# Side-chain swaps in a nanobody against RelE

The target, the bacterial addiction module toxin RelE: MNIIGLVVINLFIEQHPDVRSSLNVWIKATSKARWKNIIEIRQIYSHADAVGTCTVFNIKGNHYRLITKINYRTQTVSIEKVLTHAEYDKAKWKKGCDR

The starting nanobody: EVQLVESGGGLVKPGGSLRLSCAASGFALRDSEMAWFRQAPGKEREFVSAINENGEIYYVDSVKGRFTISRDNAKNSLYLQMNSLRAEDTAVYYCAALFLTPNGEITTRYWGQGTLVTVSS

This is the structural model for those sequences.
Amino acid sequence: MNIIGLVVINLFIEQHPDVRSSLNVWIKATSKARWKNIIEIRQIYSHADAVGTCTVFNIKGNHYRLITKINYRTQTVSIEKVLTHAEYDKAKWKKGCDR
Amino acid sequence: EVQLVESGGGLVKPGGSLRLSCAASGFALRDSEMAWFRQAPGKEREFVSAINENGEIYYVDSVKGRFTISRDNAKNSLYLQMNSLRAEDTAVYYCAALFLTPNGEITTRYWGQGTLVTVSS
């Protein structure tokens, strides 16, 4: 799938160096994938969650969350946010998942 | 040597427009993900918009419908057309380029030095 917003991931890695390898694995897997729906995603990322228009991935166990939007027709994955567990629990990111 | 040089910042009234430019040298910008970031005083640097090598475009919600990212591969330049500017858009705006390995790993990001946009009555 085609990823847009890799600069967002990179900025987060600079702030949280411990997530680098887990996010690079996700980038590699997603770039090679041709997922048609969330069921196919969950075969690789079993805890992936559909929340409104967003798809949420667990990164490095429960430590981080990757908030994305996926257009399955165009095979495009947009990076919305990368969050710590604490930031995710505040739920401010859900507002962007209504459209 | 990779170099990114932003220009087009300035003082503008609310509701006004500015066009930012980023001239790239040392690489073909069509081969990278290009992005605009901004940093307001006392705030963290925030993502604004990106365009990737495939021409896919993304905007943060706060600028959708007001800002337009574009590139000119012949001039090796990235642009940000900013319309309907608000006081909260006041920031230093940075151009960024991101490179991947053939394996899809992020290797390097370059920043420009920034251009100041002030939106004030």

The site centres on RelE's Asn2 to Ile13, a strand leading into a largely hydrophobic helix. Nearby lie its helical Arg20 to Lys28 and strand residues Thr76 to Glu80. Numbering is sequential along each chain, without an antibody scheme, and all swaps are in the nanobody. Nothing here has been made or tested; structures and binding effects alike are computed.

## Methionine in place of Arg109

Arg109, in CDR3, has no assignable partners because the starting nanobody cannot be placed reliably. What does methionine do? Predicted binding is greatly improved, and this variant becomes the current lead. Met109 rests against RelE's Val7, Asn10 and Leu11, a patch that probably suits a flexible, nonpolar chain.

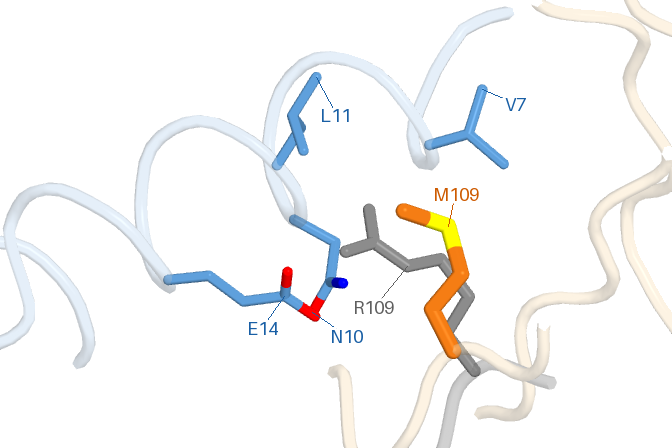
Arg109 (old, gray) and methionine (new, orange) beside RelE's Val7, Asn10, Leu11 and Glu14 (blue). These views use one predicted model apiece and draw its polar contacts as dashes; some don't hold up in repeat predictions, and the text doesn't count them.

## Glutamine in place of Asn52

Asn52, in CDR2, hydrogen-bonds to RelE's Ile3 backbone and touches its Ile4. Does a longer amide fit? It ranks far worse, with no dependable pose. The backbone bond may require asparagine's shorter reach.

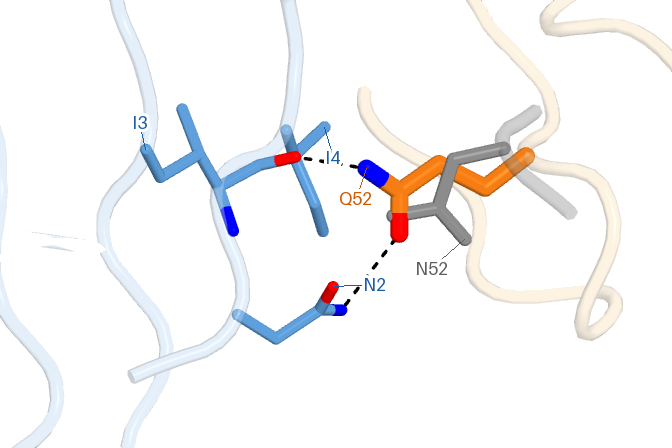
Glutamine in place of Asn52, near RelE's Asn2, Ile3 and Ile4.

## Serine in place of Glu105

Glu105, in CDR3, lies against RelE's Asn24 and forms a salt bridge with its Lys28. Does the charge matter? Predicted binding is essentially unchanged, so Glu105 stays. Serine only grazes Asn24, and nanobody Ile106 loses its backbone bond to RelE's Arg20. The bridge apparently contributes little.

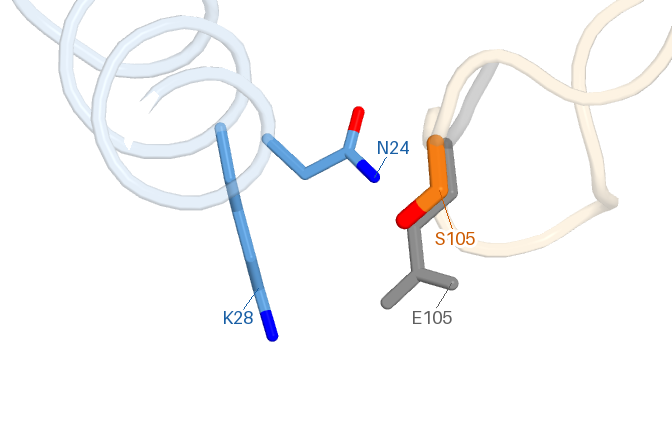
Serine in place of Glu105, near RelE's Asn24 and Lys28.

## Tyrosine in place of Glu33, methionine in place of Ile51

Glu33, in CDR1, hydrogen-bonds to the backbone of RelE's Gly5, Leu6 and Val7; Ile51, in CDR2, skims its Ile4. How does this pair fare? It comes out far behind in the prediction, with no reliable placement. Losing glutamate's bonds is a plausible cause, though the swaps are not separated.

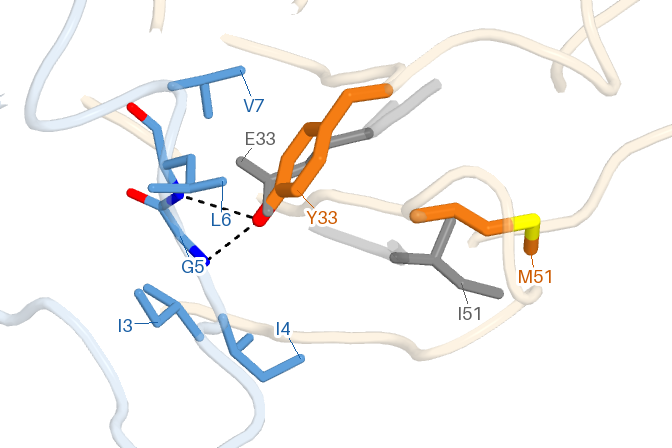
Tyrosine and methionine in place of Glu33 and Ile51, along RelE's Ile3 to Val7.

## Aspartate in place of Glu33

Can a shorter acid serve those same backbone groups? The variant ranks far worse, and its pose is uncertain. Glu33 appears to cap the start of RelE's helix, where backbone amides need acceptors, and that probably takes the right length as well as charge.

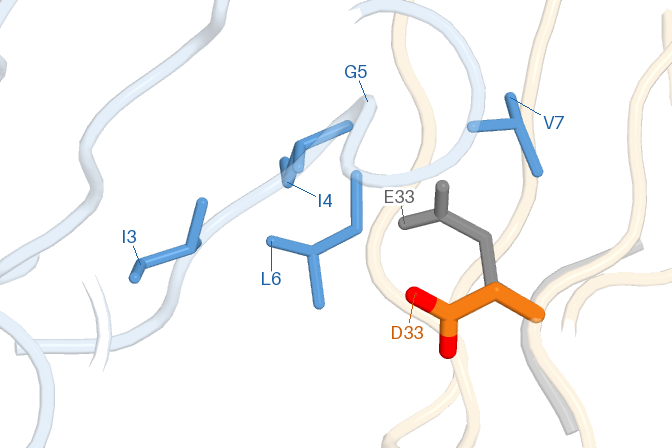
Aspartate in place of Glu33, along RelE's Ile3 to Val7.

## Isoleucine in place of Ala50, arginine in place of Tyr58

In CDR2, Ala50 scarcely reaches RelE's Ile4 and Val7, while Tyr58 contacts its Ile4 and Ser78 and hydrogen-bonds to its Glu80. What happens when both change? The variant comes out far ahead in the prediction and becomes the current lead.

Ile50 fits against Ile4 and Val7. Arg58 keeps the Ile4 contact, hydrogen-bonds to RelE's Ser78 and Ile79 backbone, and forms a salt bridge with Glu80. Nanobody Phe47 and Asn52 lose packing contacts. Added nonpolar bulk, charge pairing or both could explain the gain.

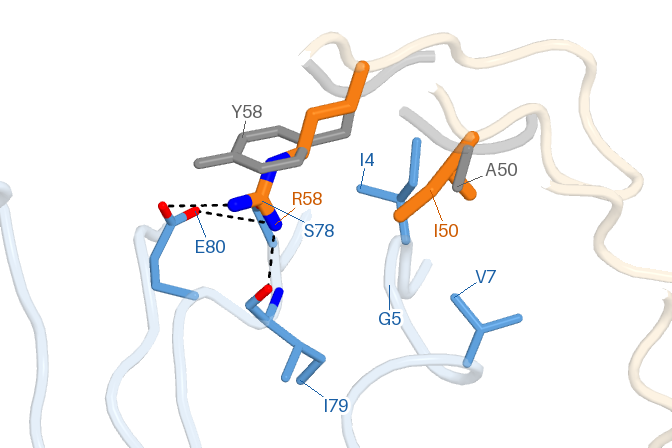
Isoleucine and arginine in place of Ala50 and Tyr58, near RelE's Ile4, Val7 and Ser78 to Glu80.

## Arginine in place of Met109

Met109 now touches RelE's Val7 and Asn10. How does arginine do in this setting? Predicted binding is reduced. Arg109 hydrogen-bonds to Asn10 and pairs with RelE's Glu14, but nanobody Glu33 and Ala35 lose their packing against Val7. The polar gains seem not to repay the looser fit.

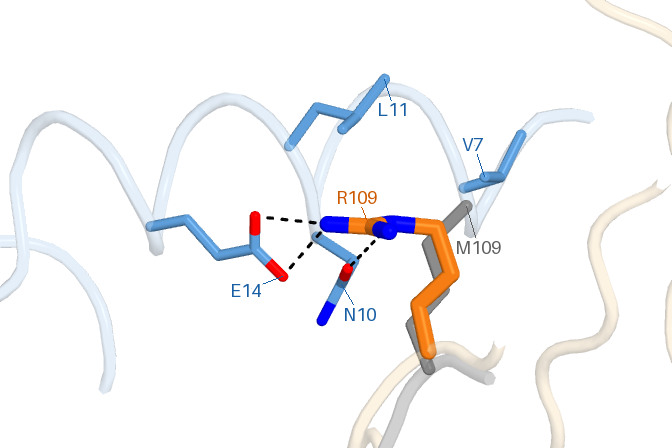
Arginine in place of Met109, near RelE's Val7, Asn10, Leu11 and Glu14.

## Proline in place of Ala35

Ala35, in CDR1, sits against RelE's Val7. Would a ring suit this spot? Proline ranks worse. It still meets Val7, but nanobody Arg58 and Trp111 lose packing contacts, perhaps because proline distorts the supporting backbone.

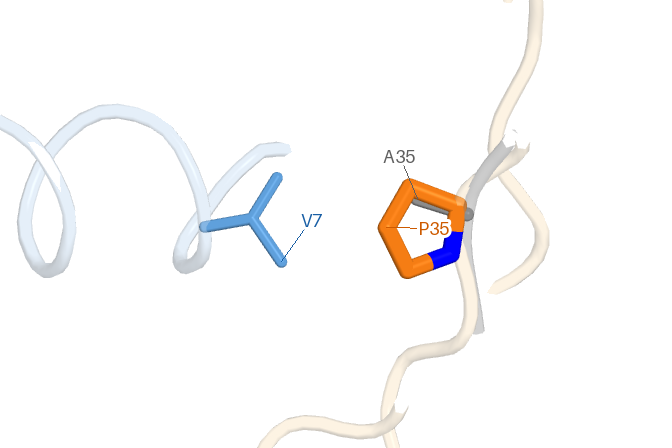
Proline in place of Ala35, beside RelE's Val7.

## Tyrosine in place of Arg58, phenylalanine in place of Leu98

Arg58 engages RelE's Ile4 and Ser78 to Glu80; Leu98, in CDR3, nestles against its Leu6, Val7 and Asn10. What do two aromatics bring? They are expected to reduce affinity sharply, and no trustworthy pose emerges. Since an earlier lead accommodates Tyr58, crowding at position 98 is a reasonable but unproven explanation.

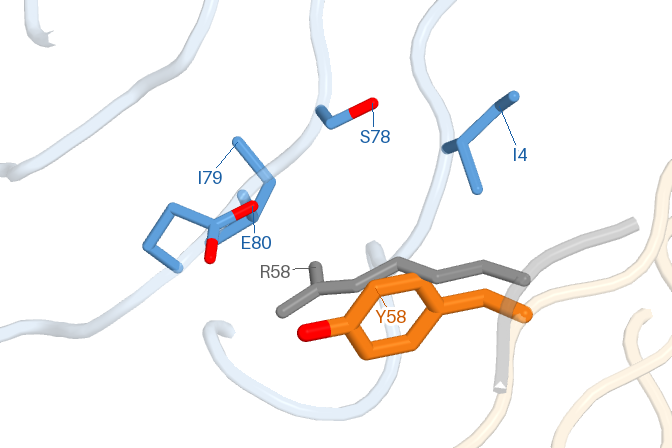
Tyrosine in place of Arg58, near RelE's Ile4 and Ser78 to Glu80.

## Isoleucine in place of Arg58, glutamate in place of Thr107

Arg58 pairs with RelE's Glu80, whereas Thr107, in CDR3, just brushes its Arg20. What follows from changing both? The ranking hardly moves, and neither swap is kept. Ile58 touches only RelE's Ile4, while nanobody Ile106 gains a backbone bond to Arg20. Either arginine's polar contacts are dispensable or the swaps offset each other.

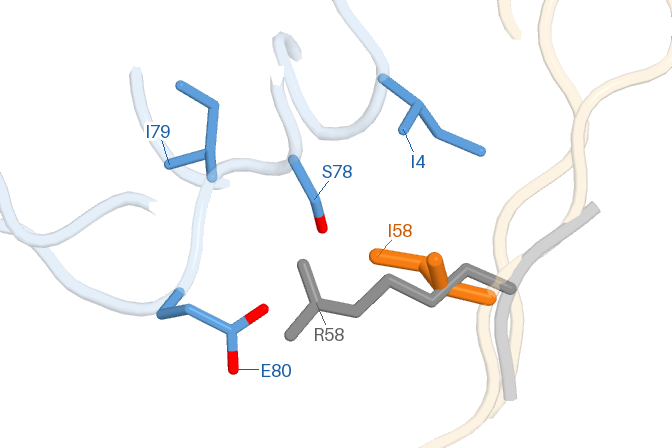
Isoleucine in place of Arg58, near RelE's Ile4 and Ser78 to Glu80.

## Phenylalanine in place of Asn52, leucine in place of Met109

Asn52 bonds to RelE's Ile3 backbone, and Met109 covers its Val7 and Asn10. How do these hydrophobic replacements compare? They fall far behind in the prediction. Phe52 lies on RelE's Ile4 and Gly5 without the hydrogen bond, and Leu109 makes only glancing contact with the helix. Either loss could be responsible.

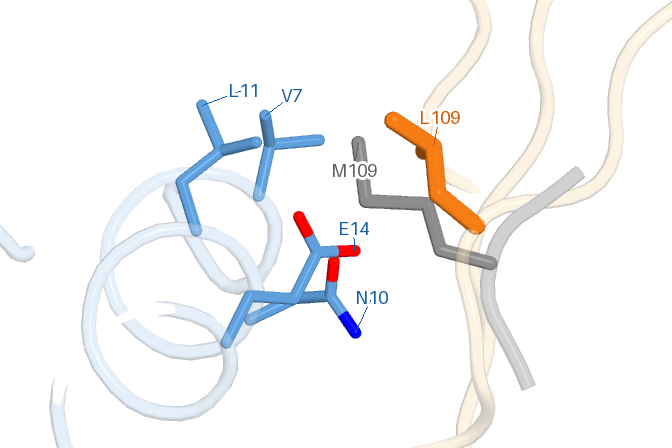
Leucine in place of Met109, near RelE's Val7, Asn10, Leu11 and Glu14.

## Glycine in place of Glu105, arginine in place of Met109

Glu105 meets RelE's Asn24 and Lys28, and Met109 its Val7 and Asn10. Where does this combination land? It ranks far worse. Gly105 makes little contact, and Arg109 again pairs with RelE's Glu14 as packing around Val7 thins. The drop exceeds that for arginine alone; with serine tolerated at 105, glycine's flexibility may be the added cost.

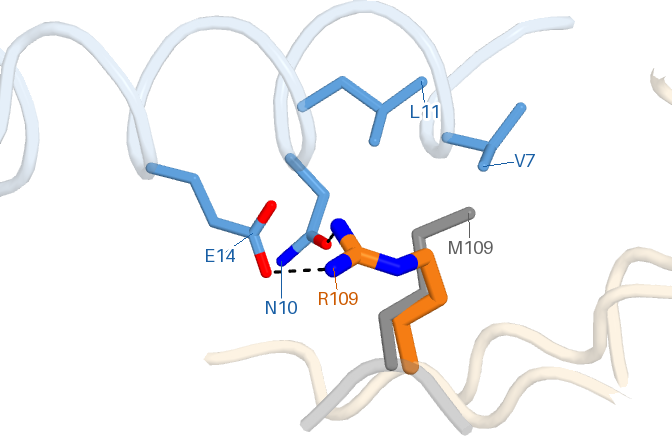
Arginine in place of Met109 in the double variant, near RelE's Val7, Asn10, Leu11 and Glu14.

## Leucine in place of Ile106

Ile106, in CDR3, contacts RelE's Ile9, Asn10 and Ile27, and its backbone bonds to RelE's Asn24. Does branching matter here? Predicted binding stays about level, and Ile106 remains. Leucine preserves those contacts and adds RelE's Leu6, suggesting room for either shape.

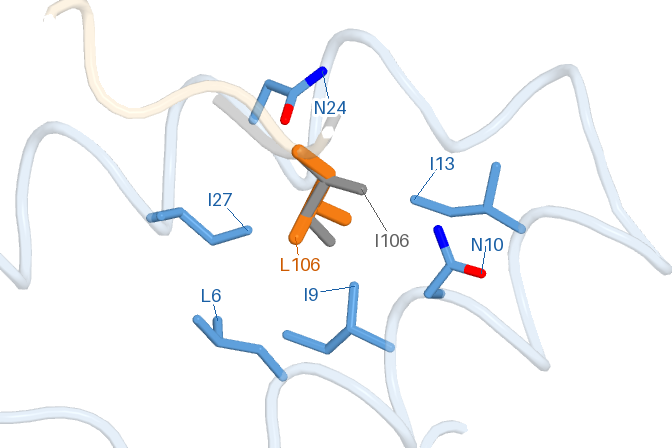
Leucine in place of Ile106, among RelE's Leu6, Ile9, Asn10, Ile13, Asn24 and Ile27.

## Arginine in place of Glu56

Glu56, in CDR2, hydrogen-bonds to RelE's Thr76. What does reversing the charge do? The variant ranks about the same and is not carried forward. Arg56 bonds to RelE's Thr74 backbone instead, apparently an even trade.

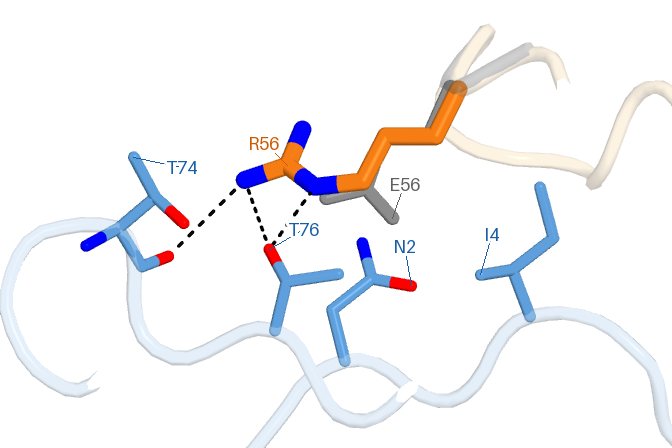
Arginine in place of Glu56, near RelE's Asn2, Ile4, Thr74 and Thr76.

## Aspartate in place of Thr107

Thr107 lies at the fringe of RelE's Arg20. What does a short acid change? It is expected to enhance affinity, and this variant becomes the current lead. Asp107 itself still only brushes Arg20, but nanobody Ile106 gains a backbone bond to it. The negative charge may draw the arginine toward the loop.

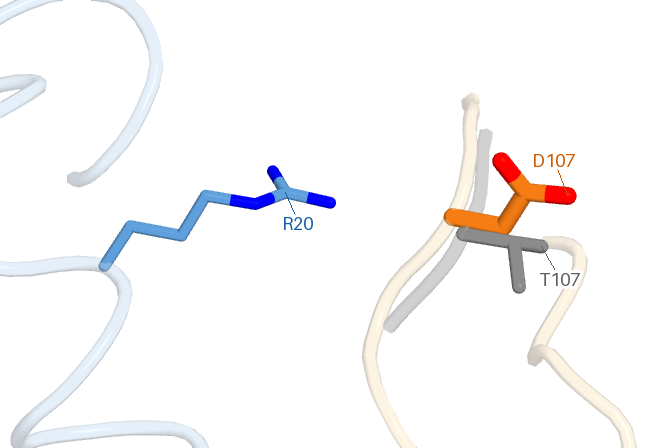
Aspartate in place of Thr107, beside RelE's Arg20.

## Tyrosine in place of Leu98

Leu98 rests on RelE's Leu6, Val7 and Asn10. How does an aromatic fare as the only swap? Predicted binding is greatly reduced. Tyrosine touches the same residues, so the contacts do not explain the drop; its bulk may strain the fit.

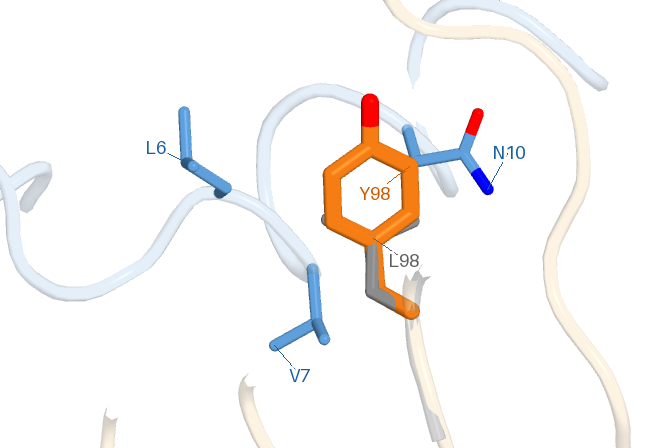
Tyrosine in place of Leu98, against RelE's Leu6, Val7 and Asn10.

## What RelE wants from a binder

The best-ranked design carries Ile50, Arg58, Asp107 and Met109: EVQLVESGGGLVKPGGSLRLSCAASGFALRDSEMAWFRQAPGKEREFVSIINENGEIRYVDSVKGRFTISRDNAKNSLYLQMNSLRAEDTAVYYCAALFLTPNGEIDTMYWGQGTLVTVSS

It ranks far better than the start and has a confidently modelled interface.

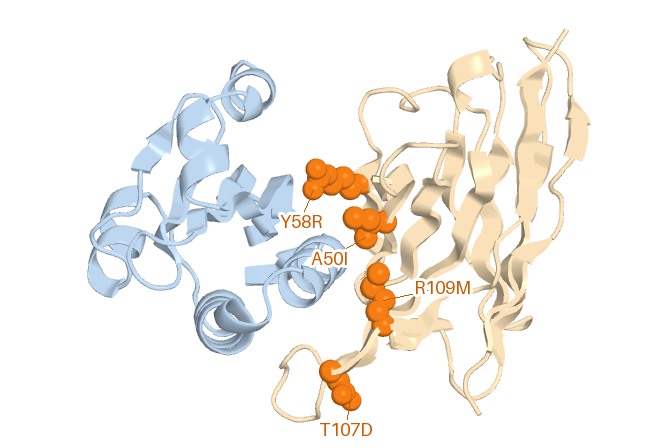
The final complex, with RelE pale blue, the nanobody pale orange and side chains that differ from the start as orange spheres.

The predictions favor nonpolar cover for RelE's Ile4, Leu6, Val7 and Leu11, supplied by nanobody Met109, Leu98 and Ile50, alongside Ala35 and the framework's Phe37 and Trp111. They also favor precisely sized polar groups facing RelE's backbone: glutamate at nanobody position 33 and asparagine at 52.

At the edges, the predictions prefer Asp107 near RelE's Arg20, and Arg58 near its Glu80, although arginine's benefit is seen only together with Ile50. The nanobody tolerates arginine at 56, serine at 105 and leucine at 106.

The swaps to avoid in the nanobody are resized side chains at 33 or 52, proline at 35, aromatics at 98 and arginine at 109. An extra salt bridge does not appear to make up for disturbed packing around RelE's Val7.